Designing a minibinder against E. coli purine nucleoside phosphoramidase

The target is purine nucleoside phosphoramidase from Escherichia coli, a member of the histidine triad family. The site combines a short helix near its N-terminus with the flanking loops and two loops from further along the chain. The binder is a helical miniprotein of 85 residues. All structures and changes in binding described here come from computation, not from experiment.

Target sequence: MAEETIFSKIIRREIPSDIVYQDDLVTAFRDISPQAPTHILIIPNILIPTVNDVSAEHEQALGRMITVAAKIAEQEGIAEDGYRLIMNTNRHGGQEVYHIHMHLLGGRPLGPMLAHKGL

Starting binder sequence: SNEALSDKFFKKVKKEVLKAANNKSKSKSERKQDMLDIIPKYYKKTQKALKKLPKGSKEYKKVEKRGKKEIKKLMKEQLKYERQQ

Computed backbone of the complex, before any changes:
């Protein structure tokens, strides 16, 4: 069985978080170190360590993450101006917590998809 | 007095986290889990302190704000430790 993470505790409400949506398949909460005016993490309640670990049985939860993202974007007032959805996988993707999560970022122009440091 | 959320209390919490993170008799995975389990323990203590105060009072808001701030620090330290592996 995969090792629990800080997200496991958030789903169970064992530590404080700003949960903005929760149902039987997904939980969404505000990032504690936001990179944009809206920065929300949308995660499946089932622990899936990386995108490489998904299978067909996870499709309902994964689909729910997208429909929930659209709902939250409307509630946040960013649906019309736009937002970005990002899932990071492993070291090169910059994944920090090994429970898959989708970033919902918005509330300002987000710049290029990739930025170069130290040019 | 209500020393559960004092500076002395949170200094002890920080020491407990560092001790768990540096326990070389355990694997990196075990150290990570020990650190993670400290957070709910101290969240429960924050909730206990709030339970003794009138909800909405000035002291309630002060204790709640301090507790959230310190738990947020613990969460950030957990993430920092995990990045450094």
């Amino acid at each position: 069985m995969a090792e629990e993470t800080i997200f496991s505790k958030i789903i169970r409400r064992e530590i404080p978080s700003d949960i903005v949506y929760q149902d039987d398949l997904v939980t969404a909460f505000r990032d504690i170190s936001p990179q944009a005016p809206t920065h929300i993490l949308i995660i499946p309640n089932i622990l899936i360590p990386t995108v490489n670990d998904v299978s067909a049985e996870h499709e309902q939860a994964l689909g729910r993450m997208i429909t929930v993202a659209a709902k939250i974007a409307e509630q946040e007032g960013i649906a019309e101006d736009g937002y970005r959805l990002i899932m990071n996988t492993n070291r090169h993707g910059g994944q920090e917590v090994y429970h898959i999560h989708m970033h919902l970022l918005g509330g300002r122009p987000l710049g290029p998809m990739l930025a170069h440091k130290g040019l | 007095s209500n020393e559960a959320l004092s500076d002395k209390f949170f200094k002890k919490v920080k020491k407990e986290v560092l001790k768990a993170a540096n326990n070389k008799s355990k694997s990196k995975s075990e150290r990570k889990q020990d650190m993670l389990d400290i957070i709910p323990k101290y969240y429960k203590k924050t909730q206990k302190a709030l339970k003794k105060l009138p909800k909405g009072s000035k002291e309630y808001k002060k204790v709640e704000k301090r507790g959230k701030k310190e738990i947020k620090k613990l969460m950030k330290e957990q993430l920092k430790y995990e990045r450094q592996q």

In the starting design, binder helix 2 runs along the target from E3 to P16, while helix 3 reaches target I6, I15, P16, I32 and E96. Below, target residues are always identified as such, and all others belong to the binder. Each variant is made from the best design so far, called the reference, and compared with it.

The starting design is the first reference. Combining Y43S in helix 2 with K76Q in helix 3 seems to diminish predicted affinity. Y43 lies against target E14, I15 and P16, and K76 against target I32, but the double variant cannot be placed reliably on the target. Losing the aromatic ring is a plausible cause, although the effects of the two mutations cannot be separated. Neither is kept.

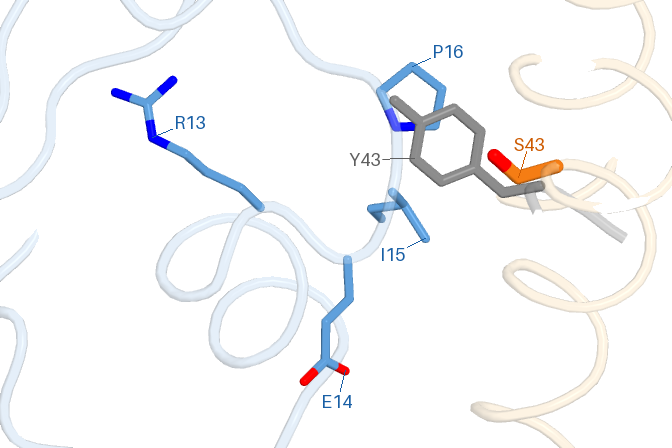
Y43S beside target R13, E14, I15 and P16, with the old side chain in gray, the new one in orange and target residues in blue. Dashes in these pictures mark polar contacts in a single prediction; some don't hold up in repeat predictions, and the text doesn't count them.

Swapping in Q33K, in helix 2, is predicted to give a slightly weaker binder. The glutamine rests on target E3 and hydrogen-bonds to the backbone of target E4. Lysine finds no lasting partner despite these acidic neighbours, and binder D37 ends up near the like charge of target E4. Q33 stays.

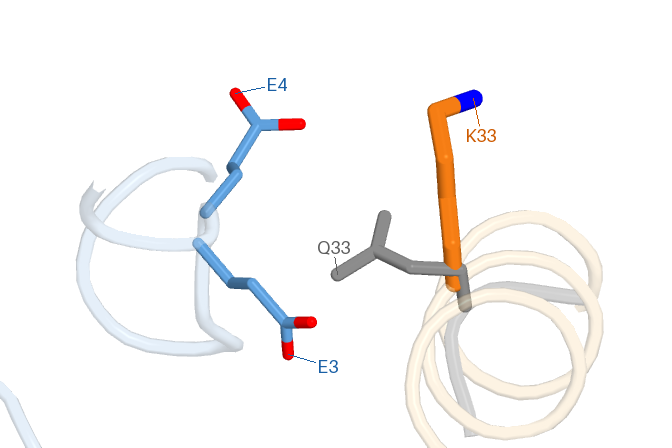
Q33K with target E3 and E4.

For the I71V variant, modelled affinity stays about level with the reference. This helix 3 residue touches target P16 with or without the extra carbon of isoleucine. Neighbouring K72 loses its contact with target I32 at no evident cost. The reference is unchanged.

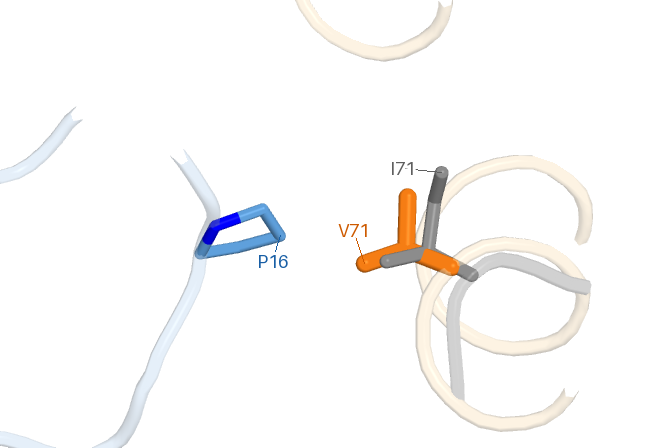
I71V with target P16.

Note that P40Q is expected to weaken the complex greatly. The proline sits within helix 2, against target K9 and I15, and with glutamine there the binder has no dependable modelled position. Glutamine normally suits a helix better than proline, so the likely problem is a long polar side chain where a compact nonpolar one fits. The mutation is dropped.

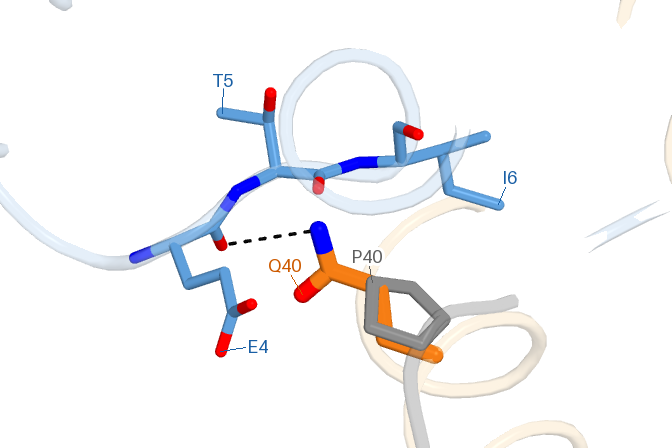
P40Q, with the old binder laid onto the new pose, and target E4, T5 and I6.

Y43W seems to enhance predicted affinity. Tryptophan keeps the tyrosine's contacts with target I15 and P16 and gives up the one with target E14, while K68 now also meets target P16. The larger ring probably covers this nonpolar stretch of loop more effectively. The variant becomes the reference.

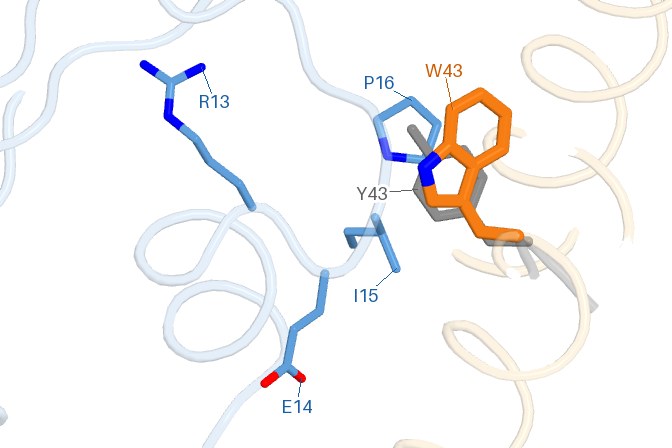
Y43W with target R13, E14, I15 and P16.

Swapping in K72M, in helix 3, is expected to leave the binder slightly weaker. The lysine leans on target I32, presumably through the hydrocarbon part of its side chain. Methionine, though more hydrophobic, makes no stable contact here, and the hydrogen bond from Q33 to the backbone of target E4 also disappears. K72 is retained.

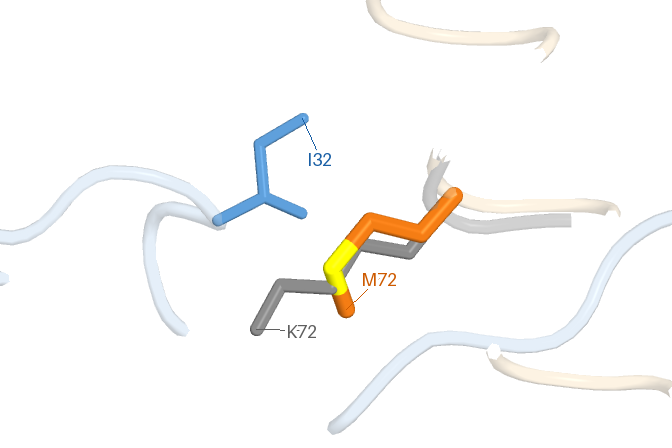
K72M with target I32.

For the Q33D variant, computed affinity falls. Aspartate only grazes target M1 and A2, and its side chain has no amide to donate a hydrogen bond to the backbone of target E4. S29 switches its hydrogen bond from target E3 to the backbone of target A2, and D37 loses its salt bridge to target K9. New contacts from M75 to target I10 and from L79 to target I32 do not make up the difference. A negative charge may also be unwelcome beside the target's glutamates. The variant is set aside.

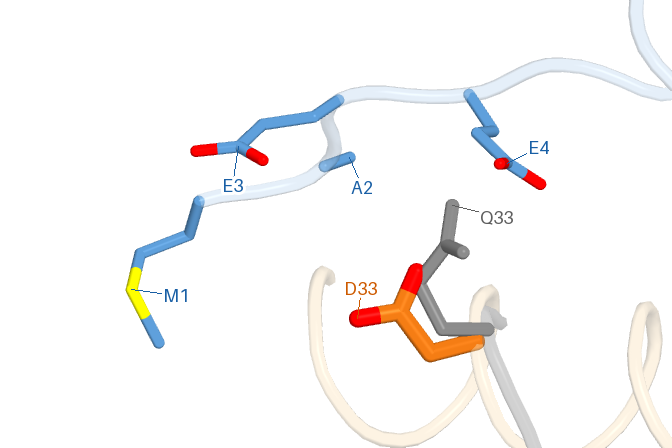
Q33D with target M1, A2, E3 and E4.

P40V is expected to strengthen the complex greatly. In the reference, proline touches target K9, E14 and I15, and valine keeps the first two of these. K32 now lies against target E3 and L79 against target I32, while the salt bridge from D37 to target K9 is lost. The local contacts alone do not explain so large a gain. A reasonable inference is that valine restores the backbone hydrogen bond that proline denies the helix while remaining, unlike glutamine, compact and nonpolar. The reference now carries P40V and Y43W.

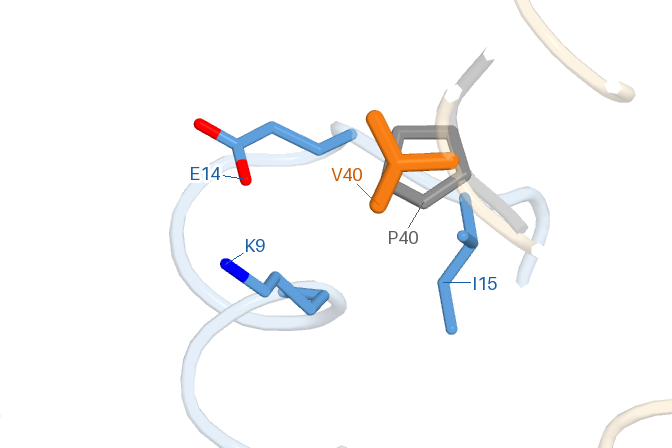
P40V with target K9, E14 and I15.

On this reference, Q33K seems to leave predicted affinity intact. Lysine again fails to settle on the target or replace the glutamine's hydrogen bond to the backbone of target E4. Q78 gains a contact with target I6, which may offset the loss. The mutation is not carried forward.

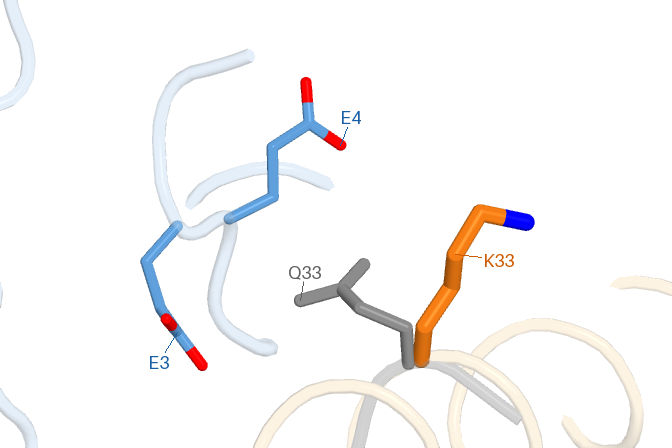
Q33K alongside target E3 and E4.

Swapping in W43Y, which restores the original tyrosine, is predicted to give a much weaker binder. Tyrosine touches target E14 as well as the tryptophan's partners, target I15 and P16. Elsewhere, however, L36 parts from target K9, V40 from target E14 and K68 from target P16. Both directions of this exchange favor tryptophan, which suggests that it helps seat the surrounding interface. W43 stays.

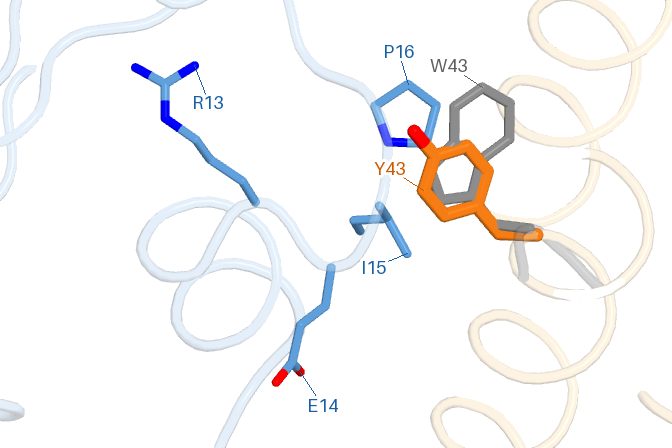
W43Y with target R13, E14, I15 and P16.

For the R83K variant, predicted affinity stays about level. At this end of helix 3, lysine reproduces both the packing and the salt bridge that arginine makes with target E96, so a long, positive side chain of either kind appears to serve. L79 loses contact with target I32 without an evident penalty. The reference keeps R83.

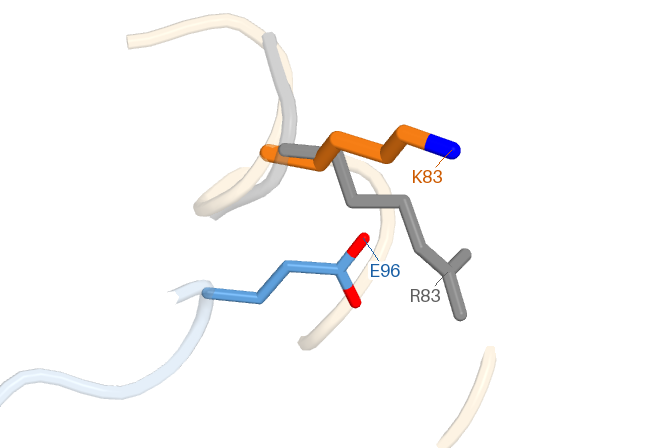
R83K with target E96.

Note that K72M and E82L together, both in helix 3, are expected to weaken the complex greatly. Locally little looks amiss: methionine keeps the contact with target I32, and leucine sits against target E96, which the glutamate only brushes. The losses are on helix 2, where S29 no longer hydrogen-bonds to target E3 and V40 leaves target E14, although Q33 gains packing against target E4. The binder may shift as a whole, but this variant cannot show which mutation is responsible. Both are discarded.

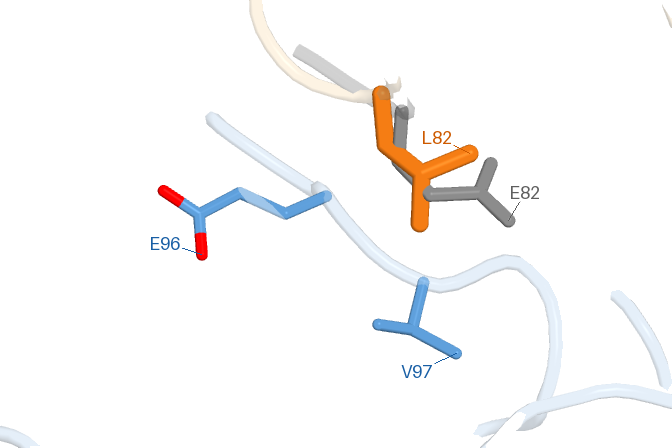
E82L with target E96 and V97.

K32S, in helix 2, seems to leave modelled affinity intact. Serine gives up the lysine's packing and salt bridge with target E3 and has no regular partner of its own. L36 also loses target K9, while L79 gains target I6. The salt bridge appears dispensable here, as is common for charge pairs that compete with water. With no gain from the change, K32 remains.

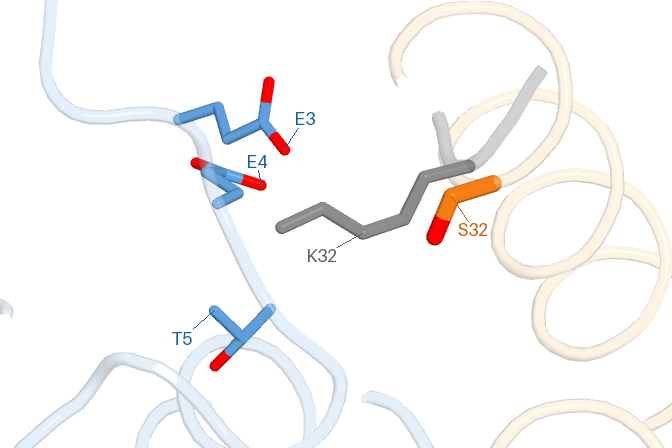
K32S with target E3, E4 and T5.

Swapping in S29K, a turn earlier in the same helix, is predicted to leave the binder weaker. Serine hydrogen-bonds to target E3, whereas lysine merely lies against it and forms no salt bridge. Q33 also loses its hydrogen bond to the backbone of target E4, though Q78 picks up target I6. A small hydrogen-bonding group seems to fit here better than a long, charged one, and S29 stays.

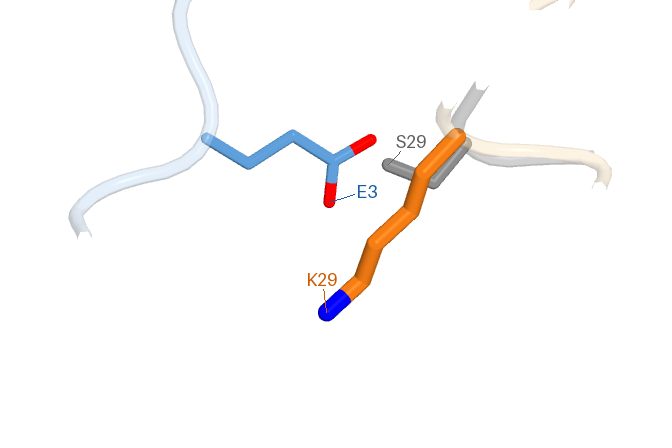
S29K with target E3.

For the variant combining I71T and Q78E, both in helix 3, computed affinity rises. Threonine touches target P16 as isoleucine does, and glutamate, like glutamine, only skims target I6. The new contact lies elsewhere, between L79 and target I6. It also appears with K32S, which brings no gain, so the contacts do not fully explain the result, and neither mutation can be credited alone. Both join P40V and Y43W in the reference.

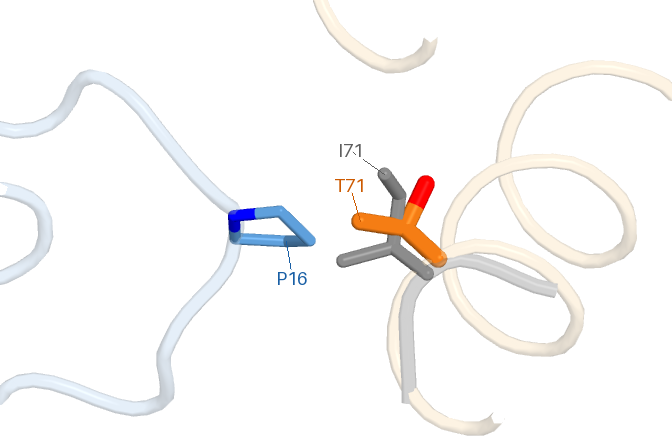
I71T with target P16.

E82L on its own is expected to weaken the complex. The glutamate makes only glancing contact with target E96, and leucine does little more against target E96 and V97. Meanwhile K32 loses the hydrogen bond it makes in this reference to the backbone of target E4, L36 loses target K9, and V40 loses target E14. As in the earlier pairing with K72M, leucine here coincides with a looser helix 2, for reasons the local contacts do not reveal. E82 is kept.

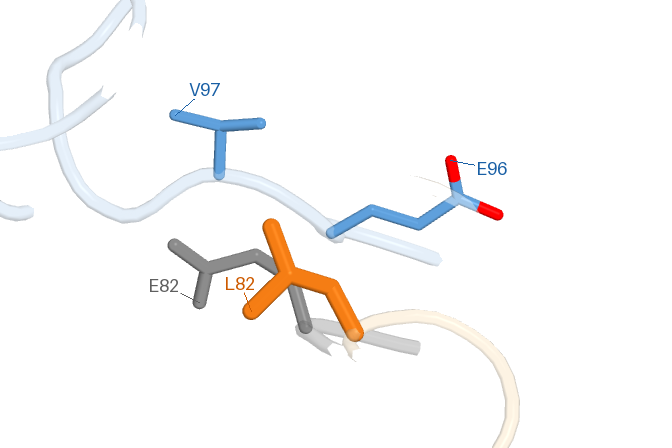
E82L alongside target E96 and V97.

K32H together with E82K seems to diminish predicted affinity sharply. Histidine hardly reaches target E3, replacing neither the salt bridge to it nor the hydrogen bond to the backbone of target E4. K82 could in principle pair with target E96, but only brushes it and target T5 and Y98. Q33 loses its backbone hydrogen bond too, and L79 leaves target I6. Since an earlier reference tolerates K32S, the missing salt bridge may not be the whole cause. Neither mutation is adopted.

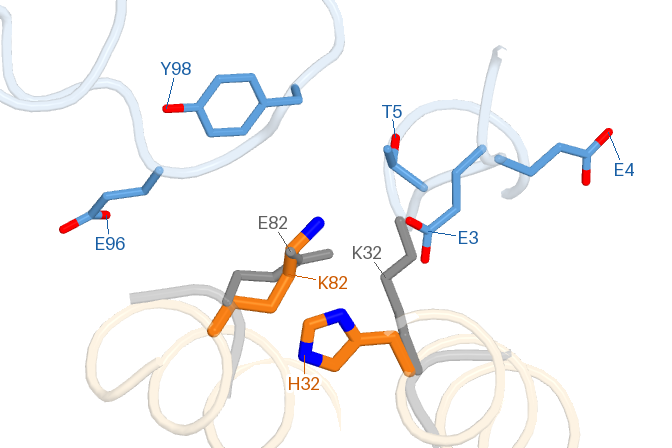
K32H and E82K with target E3, E4, T5, E96 and Y98.

Swapping K72M into the present reference is predicted to give an about equally good binder. The lysine is now only marginally in touch with target I32, as is the methionine, so there may be less to lose than before. Q33 loses its hydrogen bond to the backbone of target E4, and M75 its contact with target I32, without a clear cost. The reference stands.

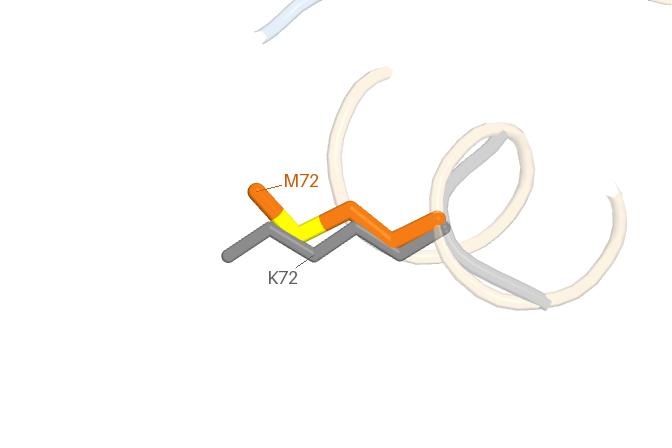
K72M, with no target residue close enough to be drawn.

For the K76Y variant, modelled affinity falls. Lysine rests on target I32, whereas tyrosine lies against target I32 and S33 and hydrogen-bonds to both, in the first case through the backbone. These richer contacts do not explain the result. One possibility is that fitting a rigid ring against this loop costs more than the new interactions return. K76 stays.

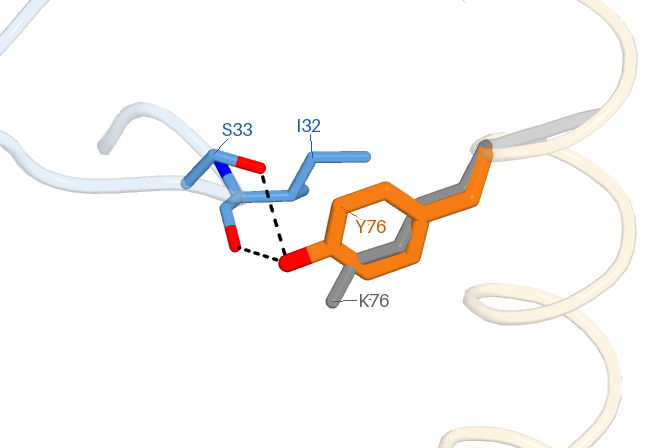
K76Y with target I32 and S33.

The best design overall carries P40V, Y43W, I71T and Q78E. It is predicted to bind far better than the starting design, and its interface is modelled with confidence.

Final binder sequence: SNEALSDKFFKKVKKEVLKAANNKSKSKSERKQDMLDIIVKYWKKTQKALKKLPKGSKEYKKVEKRGKKETKKLMKEELKYERQQ

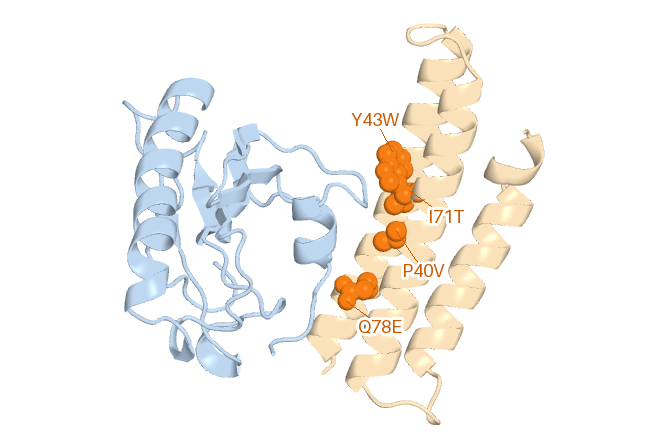
The whole final complex, with the target in pale blue, the binder in pale orange and the side chains that differ from the start as orange spheres.

Against this target, the predictions favor a nonpolar core spread over two helices. The clearest preferences are for compact valine at position 40, against target K9 and E14, and for tryptophan at 43, over target I15 and P16. L36, M75 and L79 cover the patch around target I6 and I32, although no variant tests them. K68 and T71 also meet target P16, and threonine at 71 is favored in combination with glutamate at 78. Beside target I32, flexible lysine does better than tyrosine at 76.

At the acidic edges of the site, the predictions favor serine at 29 for target E3, glutamine at 33 for the backbone of target E4, and arginine or lysine at 83 for target E96. They argue against proline or glutamine at 40, tyrosine at 43, aspartate at 33, lysine at 29, leucine at 82, and the pairing of K32H with E82K. Simply adding a lysine near a target glutamate, or a methionine near target I32, brings no predicted gain, so a mutation is best judged by what happens across the whole interface.